# Reading an antibody interface on the toxin RelE3

The target is toxin RelE3 from an unclassified Methanothrix, though the sequence may cover only one domain. The site spans strand residues and neighbouring loops, mixing hydrophobic side chains with charged and polar ones.

Target sequence: MVFTLELSRTAQKALNKLPANAVKRIWAHLEEIKNDPYRPRPLADIVPVEGSDITYRLRIGRLRVEYEVHENNDSIKISKIFRKKRSSDYR

Starting antibody Fv: VH: QVQLQQSDAELVKPGASVKISCKASGYDFTNYLLHWAKQKPEQGLEWIGYINPYKGVAKYNEKFKGKATLTADKSSSTAYMQLNSLTSEDSAVYFCKRGLFRHWGQGTTLTVSS VL: DIQMTQSPASLSVSVGETVTITCRASENIYRWLAWYQQKQGKSPQLLVYAVEYLADGVPSRFSGSGSGTQYSLKINSLQSEDFGSYYCQHRDQRILTFGGGTRLEIK

Here is the predicted structure of the unmutated complex.
């Protein structure tokens, strides 16, 4: 099954701030989740978000993409794109 | 609060049909698929199918095609399952279930007896 | 068609014991597995989803594990309220498949 993707305003703003190569990587992985947004696999490193029936997190290196799967209209809403916060060695 | 309220227990004769309801409240009825499952005494759960209340389309377990018909009424936020040509093998508790993992109706007991 | 084989079918144990229930799939289900608890005369209640994530309010004595075709639910230090039936559920897209169930009885 193939889902349609849509980006929230927040996610689009985050995407616009990333380097072109990061955007390209994100898009490549988003194409994977369009076909199956549920199954974890090498090209779709997916975990569920605690406390939600429909929210998942896609991990791409240090990048994180949160998305909602809306089965009623076969759509995936990209809600957030962010980098995993680094532990600071600089205290 | 999400609630799925199912219709009362039914006692019917073989060969009849029955229509079981599942009234949803506490959420937008059209935002989630609504699944149905069968549980015979001392047996496991068996998936029947789902209704998509947004699109009005259903998908069935092959085993239940022709036996079950799933529909939804958006205006009343109610899903229905009709079971046809009843036999004693259809005697069970039937559950409606919202979405992936959570929220079940309380169950509807169907007894098919001559 | 994916089949789920759940074992044991029933188990008689005492309060305080540790139990393990297994669910085996006929093919790789890629960790798409949930566990439910069902008390007599009640609807099923979600315990674990996506193999290992506890549903809200589920005590930490419950844990799930597994990959590929074999998955387990473990109950440490069993309590009196844990007796009942347990079911695994697989999801393939929008198709649900349930295991045959495990009846956990007090000894």
């Amino acid at each position: 099954m193939v889902f349609t993707l849509e980006l929230s305003r927040t996610a689009q703003k985050a995407l616009n701030k990333l380097p072109a190569n990061a955007v390209k990587r994100i898009w490549a992985h988003l194409e994977e989740i369009k076909n199956d947004p549920y199954r974890p696999r090498p090209l779709a490193d997916i975990v569920p978000v605690e406390g939600s029936d429909i929210t998942y997190r896609l991990r791409i290196g240090r990048l994180r993409v949160e998305y909602e799967v809306h089965e009623n209209n076969d759509s995936i809403k990209i809600s957030k794109i962010f980098r995993k916060k680094r532990s600071s060695d600089y205290r | 609060q999400v609630q799925l309220q199912q219709s009362d227990a039914e006692l019917v004769k073989p060969g009849a049909s029955v229509k079981i309801s599942c009234k949803a409240s506490g959420y937008d009825f059209t935002n989630y698929l609504l699944h149905w499952a069968k549980q015979k005494p001392e047996q496991g759960l068996e998936w029947i199918g789902y209704i998509n209340p947004y699109k009005g389309v259903a998908k069935y377990n092959e085993k239940f095609k022709g036996k079950a018909t799933l529909t939804a009424d958006k205006s009343s936020s109610t899903a229905y399952m009709q079971l046809n040509s009843l036999t004693s093998e259809d005697s069970a508790v039937y559950f409606c279930k919202r979405g992936l993992f959570r929220h079940w109706g309380q169950g509807t007991t169907l007894t098919v007896s001559s | 068609d994916i089949q789920m084989t759940q074992s044991p079918a029933s188990l008689s144990v005492s309060v305080g014991e540790t139990v393990t229930i297994t669910c085996r799939a006929s093919e790789n289900i890629y960790r798409w597995l949930a566990w439910y608890q069902q008390k007599q005369g009640k609807s099923p209640q979600l315990l674990v989803y996506a193999v290992e994530y506890l549903a809200d309010g589920v005590p930490s004595r419950f844990s799930g594990s597994g990959s590929g075709t074999q998955y387990s639910l473990k109950i440490n230090s069993l309590q009196s309220e844990d007796f009942g039936s347990y079911y695994c559920q697989h999801r393939d897209q929008r198709i649900l498949t349930f295991g045959g169930g495990t009846r956990l009885e007090i000894k």

Nothing here comes from a binding experiment; every structure and outcome is computed. Antibody residues carry HC or LC for heavy or light chain, numbered sequentially along each chain, and unprefixed residues belong to the target. Each trial is compared with the parent, the best design so far.

## Trial 1

What do HC N31D in CDR-H1 and HC Y54L in CDR-H2 do together? Predicted binding is stronger, and both are kept. HC Leu54 rests against Asn72 and Asn73 as the tyrosine did, suggesting that a ring is unnecessary there. HC Asp31, like the asparagine, only grazes Asn72, and HC Arg102 stops packing on Asp53. These contacts leave the gain unexplained.

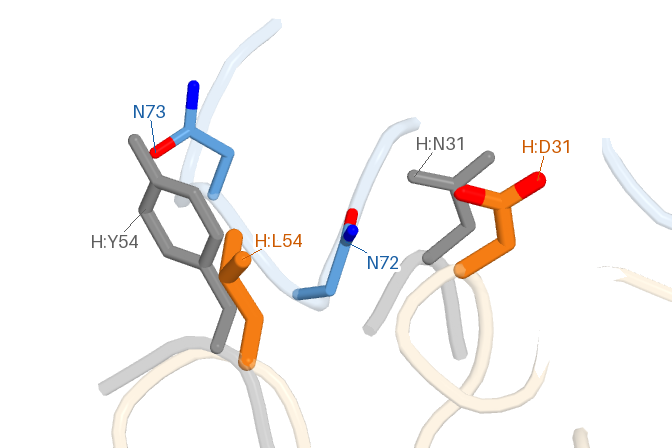
HC Y54L and HC N31D near Asn72 and Asn73, with old side chains gray, new ones orange and target residues blue. These views use one predicted model apiece and draw its polar contacts as dashes; the text counts only contacts that most of the models share.

## Trial 2

How does LC Q93G in CDR-L3 fare? It is predicted to be tolerated, without benefit, so the parent stays. Glycine gives up the glutamine's hydrogen bond to the Asn35 backbone, while LC Arg94 gains a salt bridge with Glu71, which may compensate.

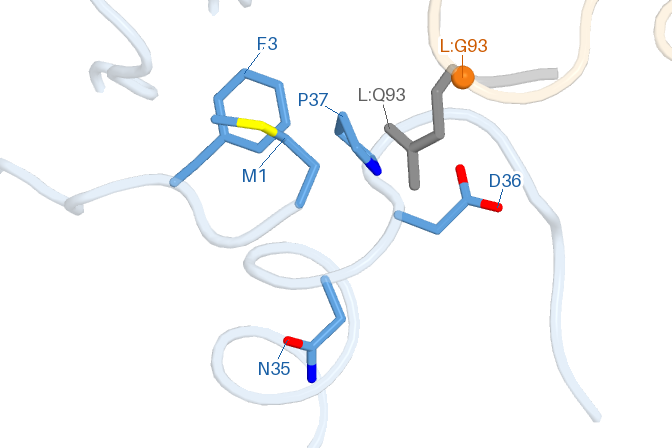
LC Q93G near Asn35, Asp36 and Pro37.

## Trial 3

What follows from LC A50F in CDR-L2 with LC R94K in CDR-L3? The pair is predicted to be advantageous and carries forward. Where alanine met only Pro48, LC Phe50 also reaches Tyr56, plausibly covering more hydrophobic surface. LC Lys94 preserves the arginine's contacts, including the Glu71 backbone hydrogen bond and Asp74 salt bridge. HC Leu100 also gains packing on Glu71, and LC Arg91 a salt bridge with Asp36. Neither substitution can take sole credit.

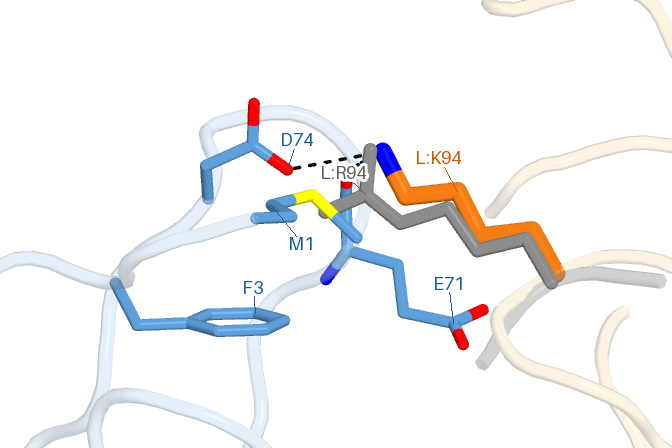
LC R94K near Met1, Glu71 and Asp74.

## Trial 4

What about HC L33F, HC N52D and LC Y30R? They are predicted to be severely damaging and are dropped. No reliable pose emerges, so only the parent offers clues: HC Leu33 packs on Glu71, HC Asn52 hydrogen-bonds to the Asn72 backbone, and LC Tyr30 packs on and hydrogen-bonds to Arg39. Phenylalanine may crowd its spot, aspartate approaches an acidic loop, and arginine would face another positive charge.

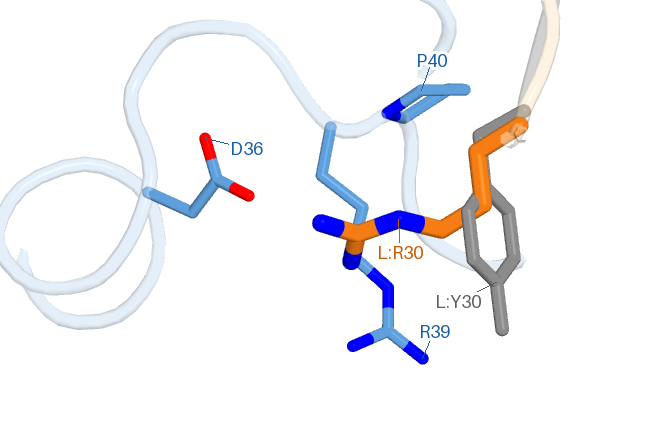
LC Y30R near Asp36, Arg39 and Pro40, laid onto the parent's pose.

## Trial 5

What happens with LC W32N in CDR-L1? It is predicted to be helpful and joins the parent. Tryptophan simply packed on Tyr38; asparagine still packs there and also hydrogen-bonds to its backbone. A small amide that satisfies a backbone group apparently serves better than a large ring. Nearby, LC Phe50 trades Tyr56 for Ile46, LC Gln93 bonds to the Asn35 backbone, and LC Arg91 loses its Asp36 salt bridge.

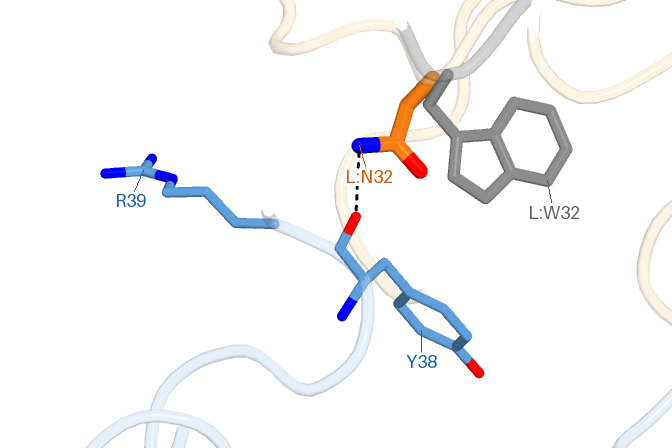
LC W32N beside Tyr38 and Arg39.

## Trial 6

Where do HC N52H, HC R102N and LC F50M lead? Predicted binding is much weaker, with no trustworthy pose, and the parent stands. Histidine may not reproduce HC Asn52's bond to Asn72, neutral asparagine cannot replace HC Arg102's salt bridge with Asp53, and methionine lacks the ring that lay on Ile46 and Pro48. Any of these could be responsible.

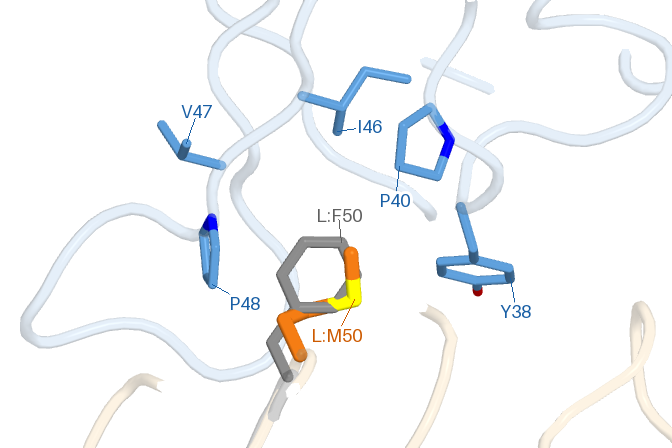
LC F50M near Ile46, Val47 and Pro48.

## Trial 7

How does LC Q93G behave in the current parent? It is predicted to be harmless but no improvement, and is left out. The Asn35 backbone bond and Asp36 packing vanish, and glycine only skims Tyr38 and Glu71. Salt bridges form from LC Arg91 to Glu71 and LC Asp92 to Arg39, while LC Asn32 and HC Leu54 lose some packing. The changes seem to balance.

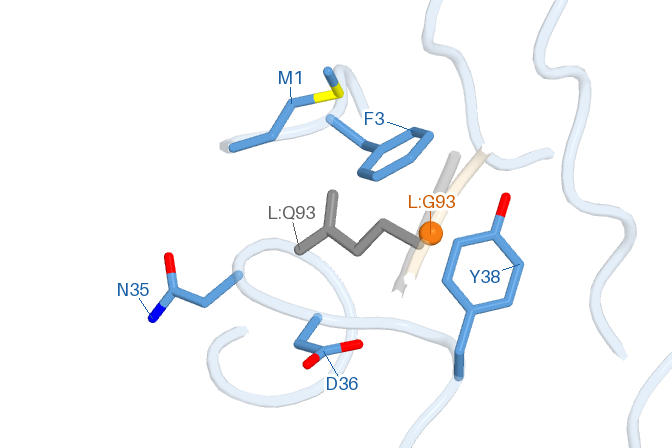
LC Q93G near Asn35, Asp36 and Tyr38.

## Trial 8

What comes of HC Y32W in CDR-H1 with LC F50I? The combination is predicted to be very harmful and is rejected. HC Trp32 keeps the tyrosine's packing on Ile54 and adds Asp53, while LC Ile50 holds Pro48 but exchanges Ile46 for Tyr56. LC Asn32 loses its bond to the Tyr38 backbone, which may matter more than the added packing.

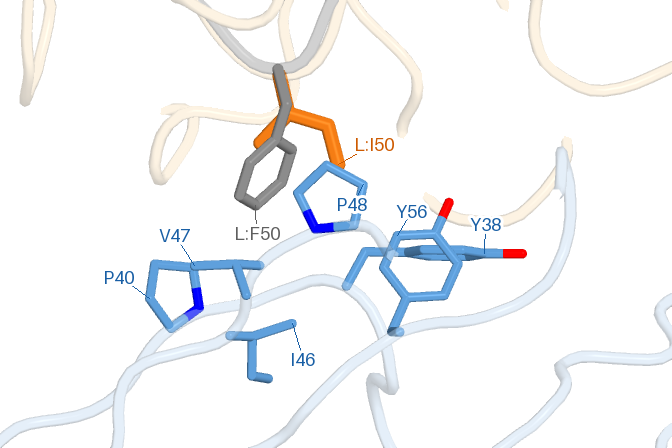
LC F50I among Ile46, Pro48 and Tyr56.

## Trial 9

How do HC L33Q, LC R31N and LC Y53V perform? Predicted binding is far weaker, the pose is uncertain, and none is retained. LC Arg31 had no stable contact, so suspicion falls more on the others. Glutamine puts a polar group where leucine packed on Glu71, and valine may be too short to replace the tyrosine on Pro48.

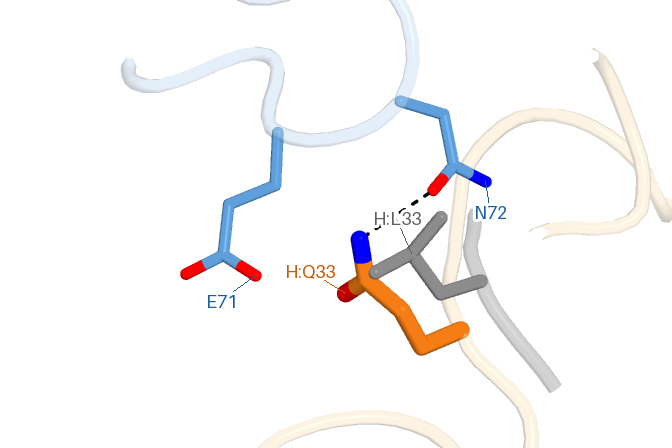
HC L33Q beside Glu71 and Asn72.

## Trial 10

And HC L33E with HC R102Q and LC F50L? This set is predicted to be heavily damaging, yields no dependable pose and is discarded. Glutamate would bring negative charge against Glu71, glutamine removes the charge that paired with Asp53, and leucine replaces the ring on Ile46 and Pro48. Their separate costs are unknown.

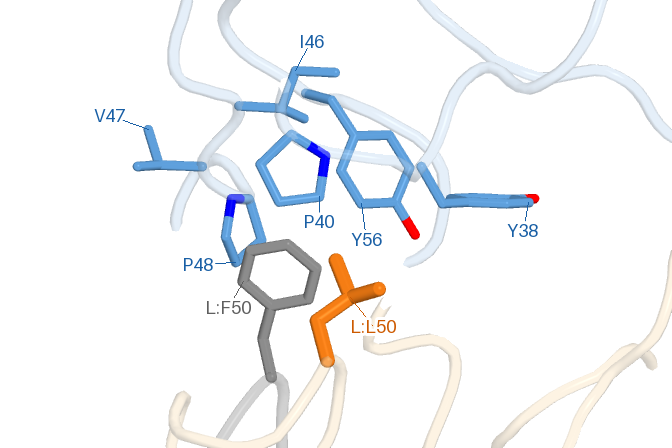
LC F50L near Ile46, Pro48 and Tyr56.

## Trial 11

What is the effect of HC L54Q, LC R31Y and the framework substitution LC Y49R? Predicted binding is weaker, so the parent remains. HC Gln54 replaces packing on Asn72 and Asn73 with hydrogen bonds, and LC Tyr31 newly reaches Pro40. LC Arg49 stays on Pro48 and bonds to the Val49 and Ser52 backbones, but HC Asn52 stops packing on Asn72. Polar groups must shed water to bind, so the new bonds may not repay their cost.

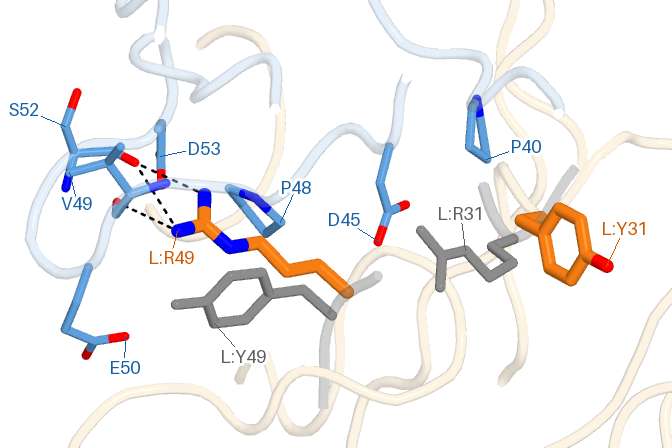
LC Y49R and LC R31Y near Pro40, Pro48, Val49 and Ser52.

## Trial 12

What does LC F50I do alongside LC Q93N? The pair is predicted to be harmful and is set aside. Isoleucine again swaps Ile46 for Tyr56, and LC Asn93 leaves Asn35 and Asp36 for Met1. LC Asn32 loses its hold on Tyr38. Since its backbone bond disappears in both isoleucine variants, that branched side chain may unsettle the neighbouring loop.

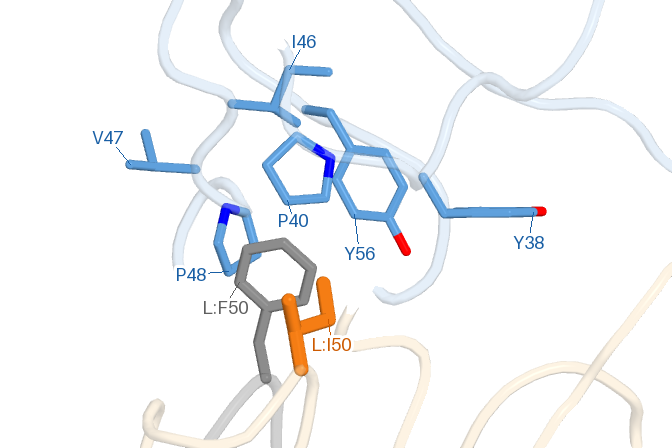
LC F50I near Tyr38, Ile46, Pro48 and Tyr56.

## Trial 13

How do HC R102K in CDR-H3 and LC Y49F compare with the parent? They are predicted to be damaging and are not adopted. LC Phe49 still packs on Pro48, but HC Lys102 hardly reaches Asp53, and LC Asn32 disengages from Tyr38. The lost salt bridge suggests that arginine's length and broad charged tip matter here.

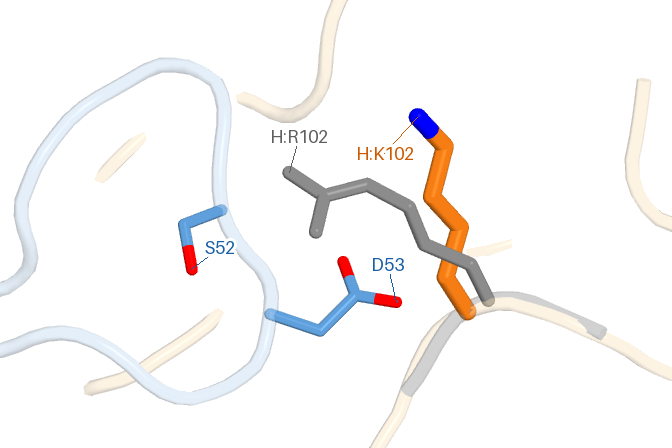
HC R102K near Ser52 and Asp53.

## Trial 14

What results from HC L54G with LC Q93W? Predicted binding weakens, leaving the parent in place. LC Trp93 gives up the Asn35 bond but spreads over Met1, Phe3, Asp36 and Pro37. HC Gly54 abandons Asn72 and Asn73, while HC Asn52 loses its Asn72 packing and HC Lys55 its Asp74 salt bridge. A loosened CDR-H2 probably outweighs the tryptophan's new contacts.

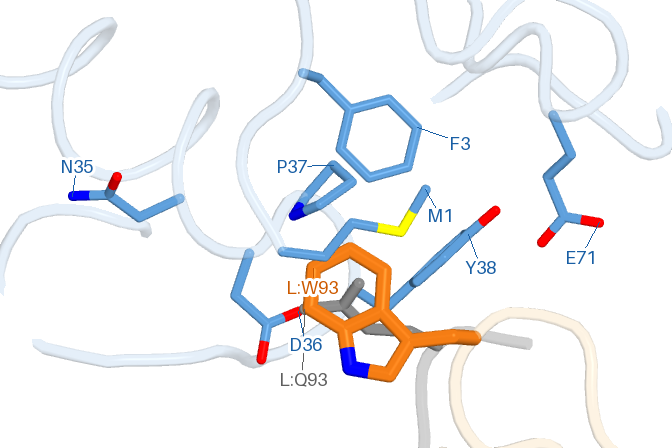
LC Q93W near Met1, Phe3, Asp36 and Pro37.

## Trial 15

What about HC R98S in CDR-H3 with LC Y30H? Together they are predicted to be harmful, and neither is kept. Histidine packs on Arg39 as tyrosine did, but serine, short and neutral, forfeits the salt bridge with Asp53. That loss is a likely cause, although LC Asn32's bond to Tyr38 also disappears.

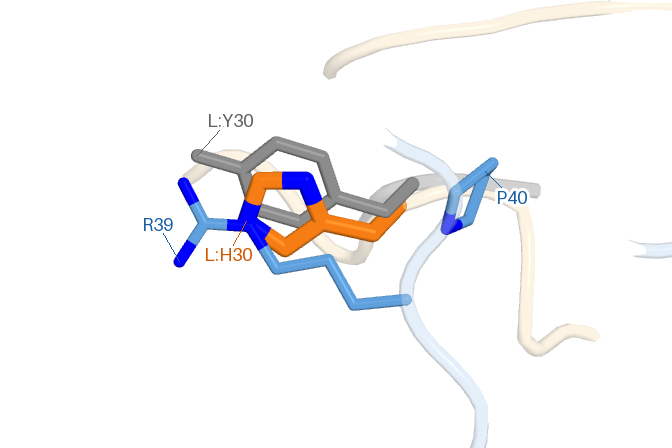
LC Y30H beside Arg39 and Pro40.

## Trial 16

How do HC L100A, LC Q93G and LC I95L, all in the third CDRs, fare? They are predicted to be advantageous and are carried forward. HC Ala100 loses the leucine's packing on Tyr38, LC Gly93 releases Asn35 and Asp36, and LC position 95 has no lasting contact either way. The contacts do not explain the gain. The glycine alone made little difference, so at least one companion seems needed, perhaps to relieve crowding.

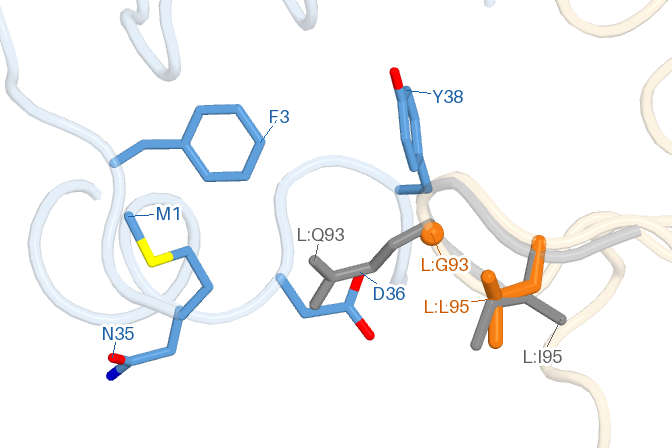
LC Q93G and LC I95L near Asn35, Asp36 and Tyr38.

## Trial 17

What do LC F50D and LC R91V bring? Predicted binding is far weaker, no convincing pose is found, and the parent is retained. Aspartate would place a charge against hydrophobic Ile46 and Pro48. Valine cannot reproduce LC Arg91's hydrogen bond to Tyr56 and may fall short of Tyr38, where the arginine packed.

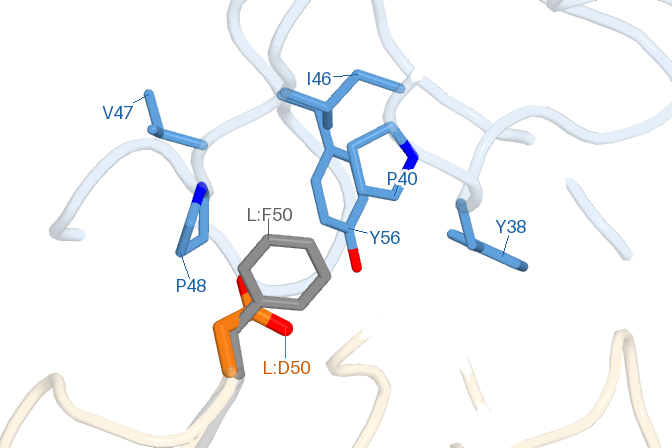
LC F50D near Ile46, Pro48 and Tyr56, laid onto the parent's pose.

## What this target wants

The best design comes from trial 16, with a confidently modelled interface and much stronger predicted binding than the start. It carries HC N31D, Y54L and L100A, and LC W32N, A50F, Q93G, R94K and I95L.

Final design: VH: QVQLQQSDAELVKPGASVKISCKASGYDFTDYLLHWAKQKPEQGLEWIGYINPLKGVAKYNEKFKGKATLTADKSSSTAYMQLNSLTSEDSAVYFCKRGAFRHWGQGTTLTVSS VL: DIQMTQSPASLSVSVGETVTITCRASENIYRNLAWYQQKQGKSPQLLVYFVEYLADGVPSRFSGSGSGTQYSLKINSLQSEDFGSYYCQHRDGKLLTFGGGTRLEIK

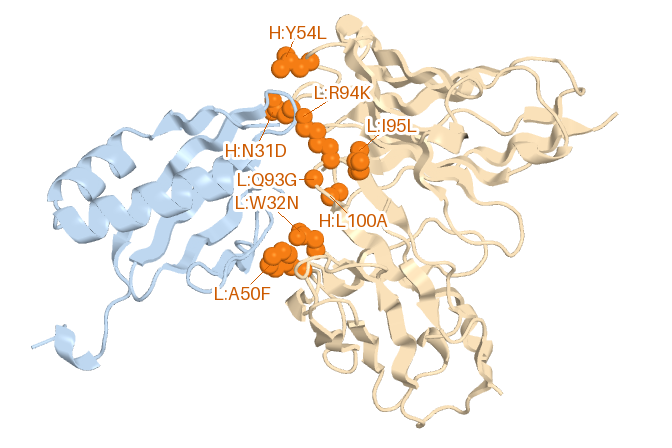
The final complex, with target pale blue, binder pale orange and changed side chains as orange spheres.

The predictions favor positive charge facing the acidic residues: HC Arg98 and HC Arg102 at Asp53, and HC Lys55 and LC Lys94 at Asp74. Around Pro48 they favor the aromatic LC Tyr49, LC Phe50 and LC Tyr53. Along Glu71 to Asn73, they favor hydrophobic packing by HC Leu33 and HC Leu54, with backbone hydrogen bonds from HC Thr30 and HC Asn52.

At Tyr38, the small amide of LC Asn32 is the only improvement traced to a single substitution. LC Tyr30 on Arg39 and LC Arg91 on Tyr38 and Tyr56 complete that region, while LC position 93 and HC position 100 can be small.

The predictions disfavor shortening or neutralizing the arginines at Asp53, replacing the rings on Pro48 with aliphatic or charged groups, setting like charges together, and adding contacts at the expense of established ones. These cautions rest on combined substitutions, so each remains an inference.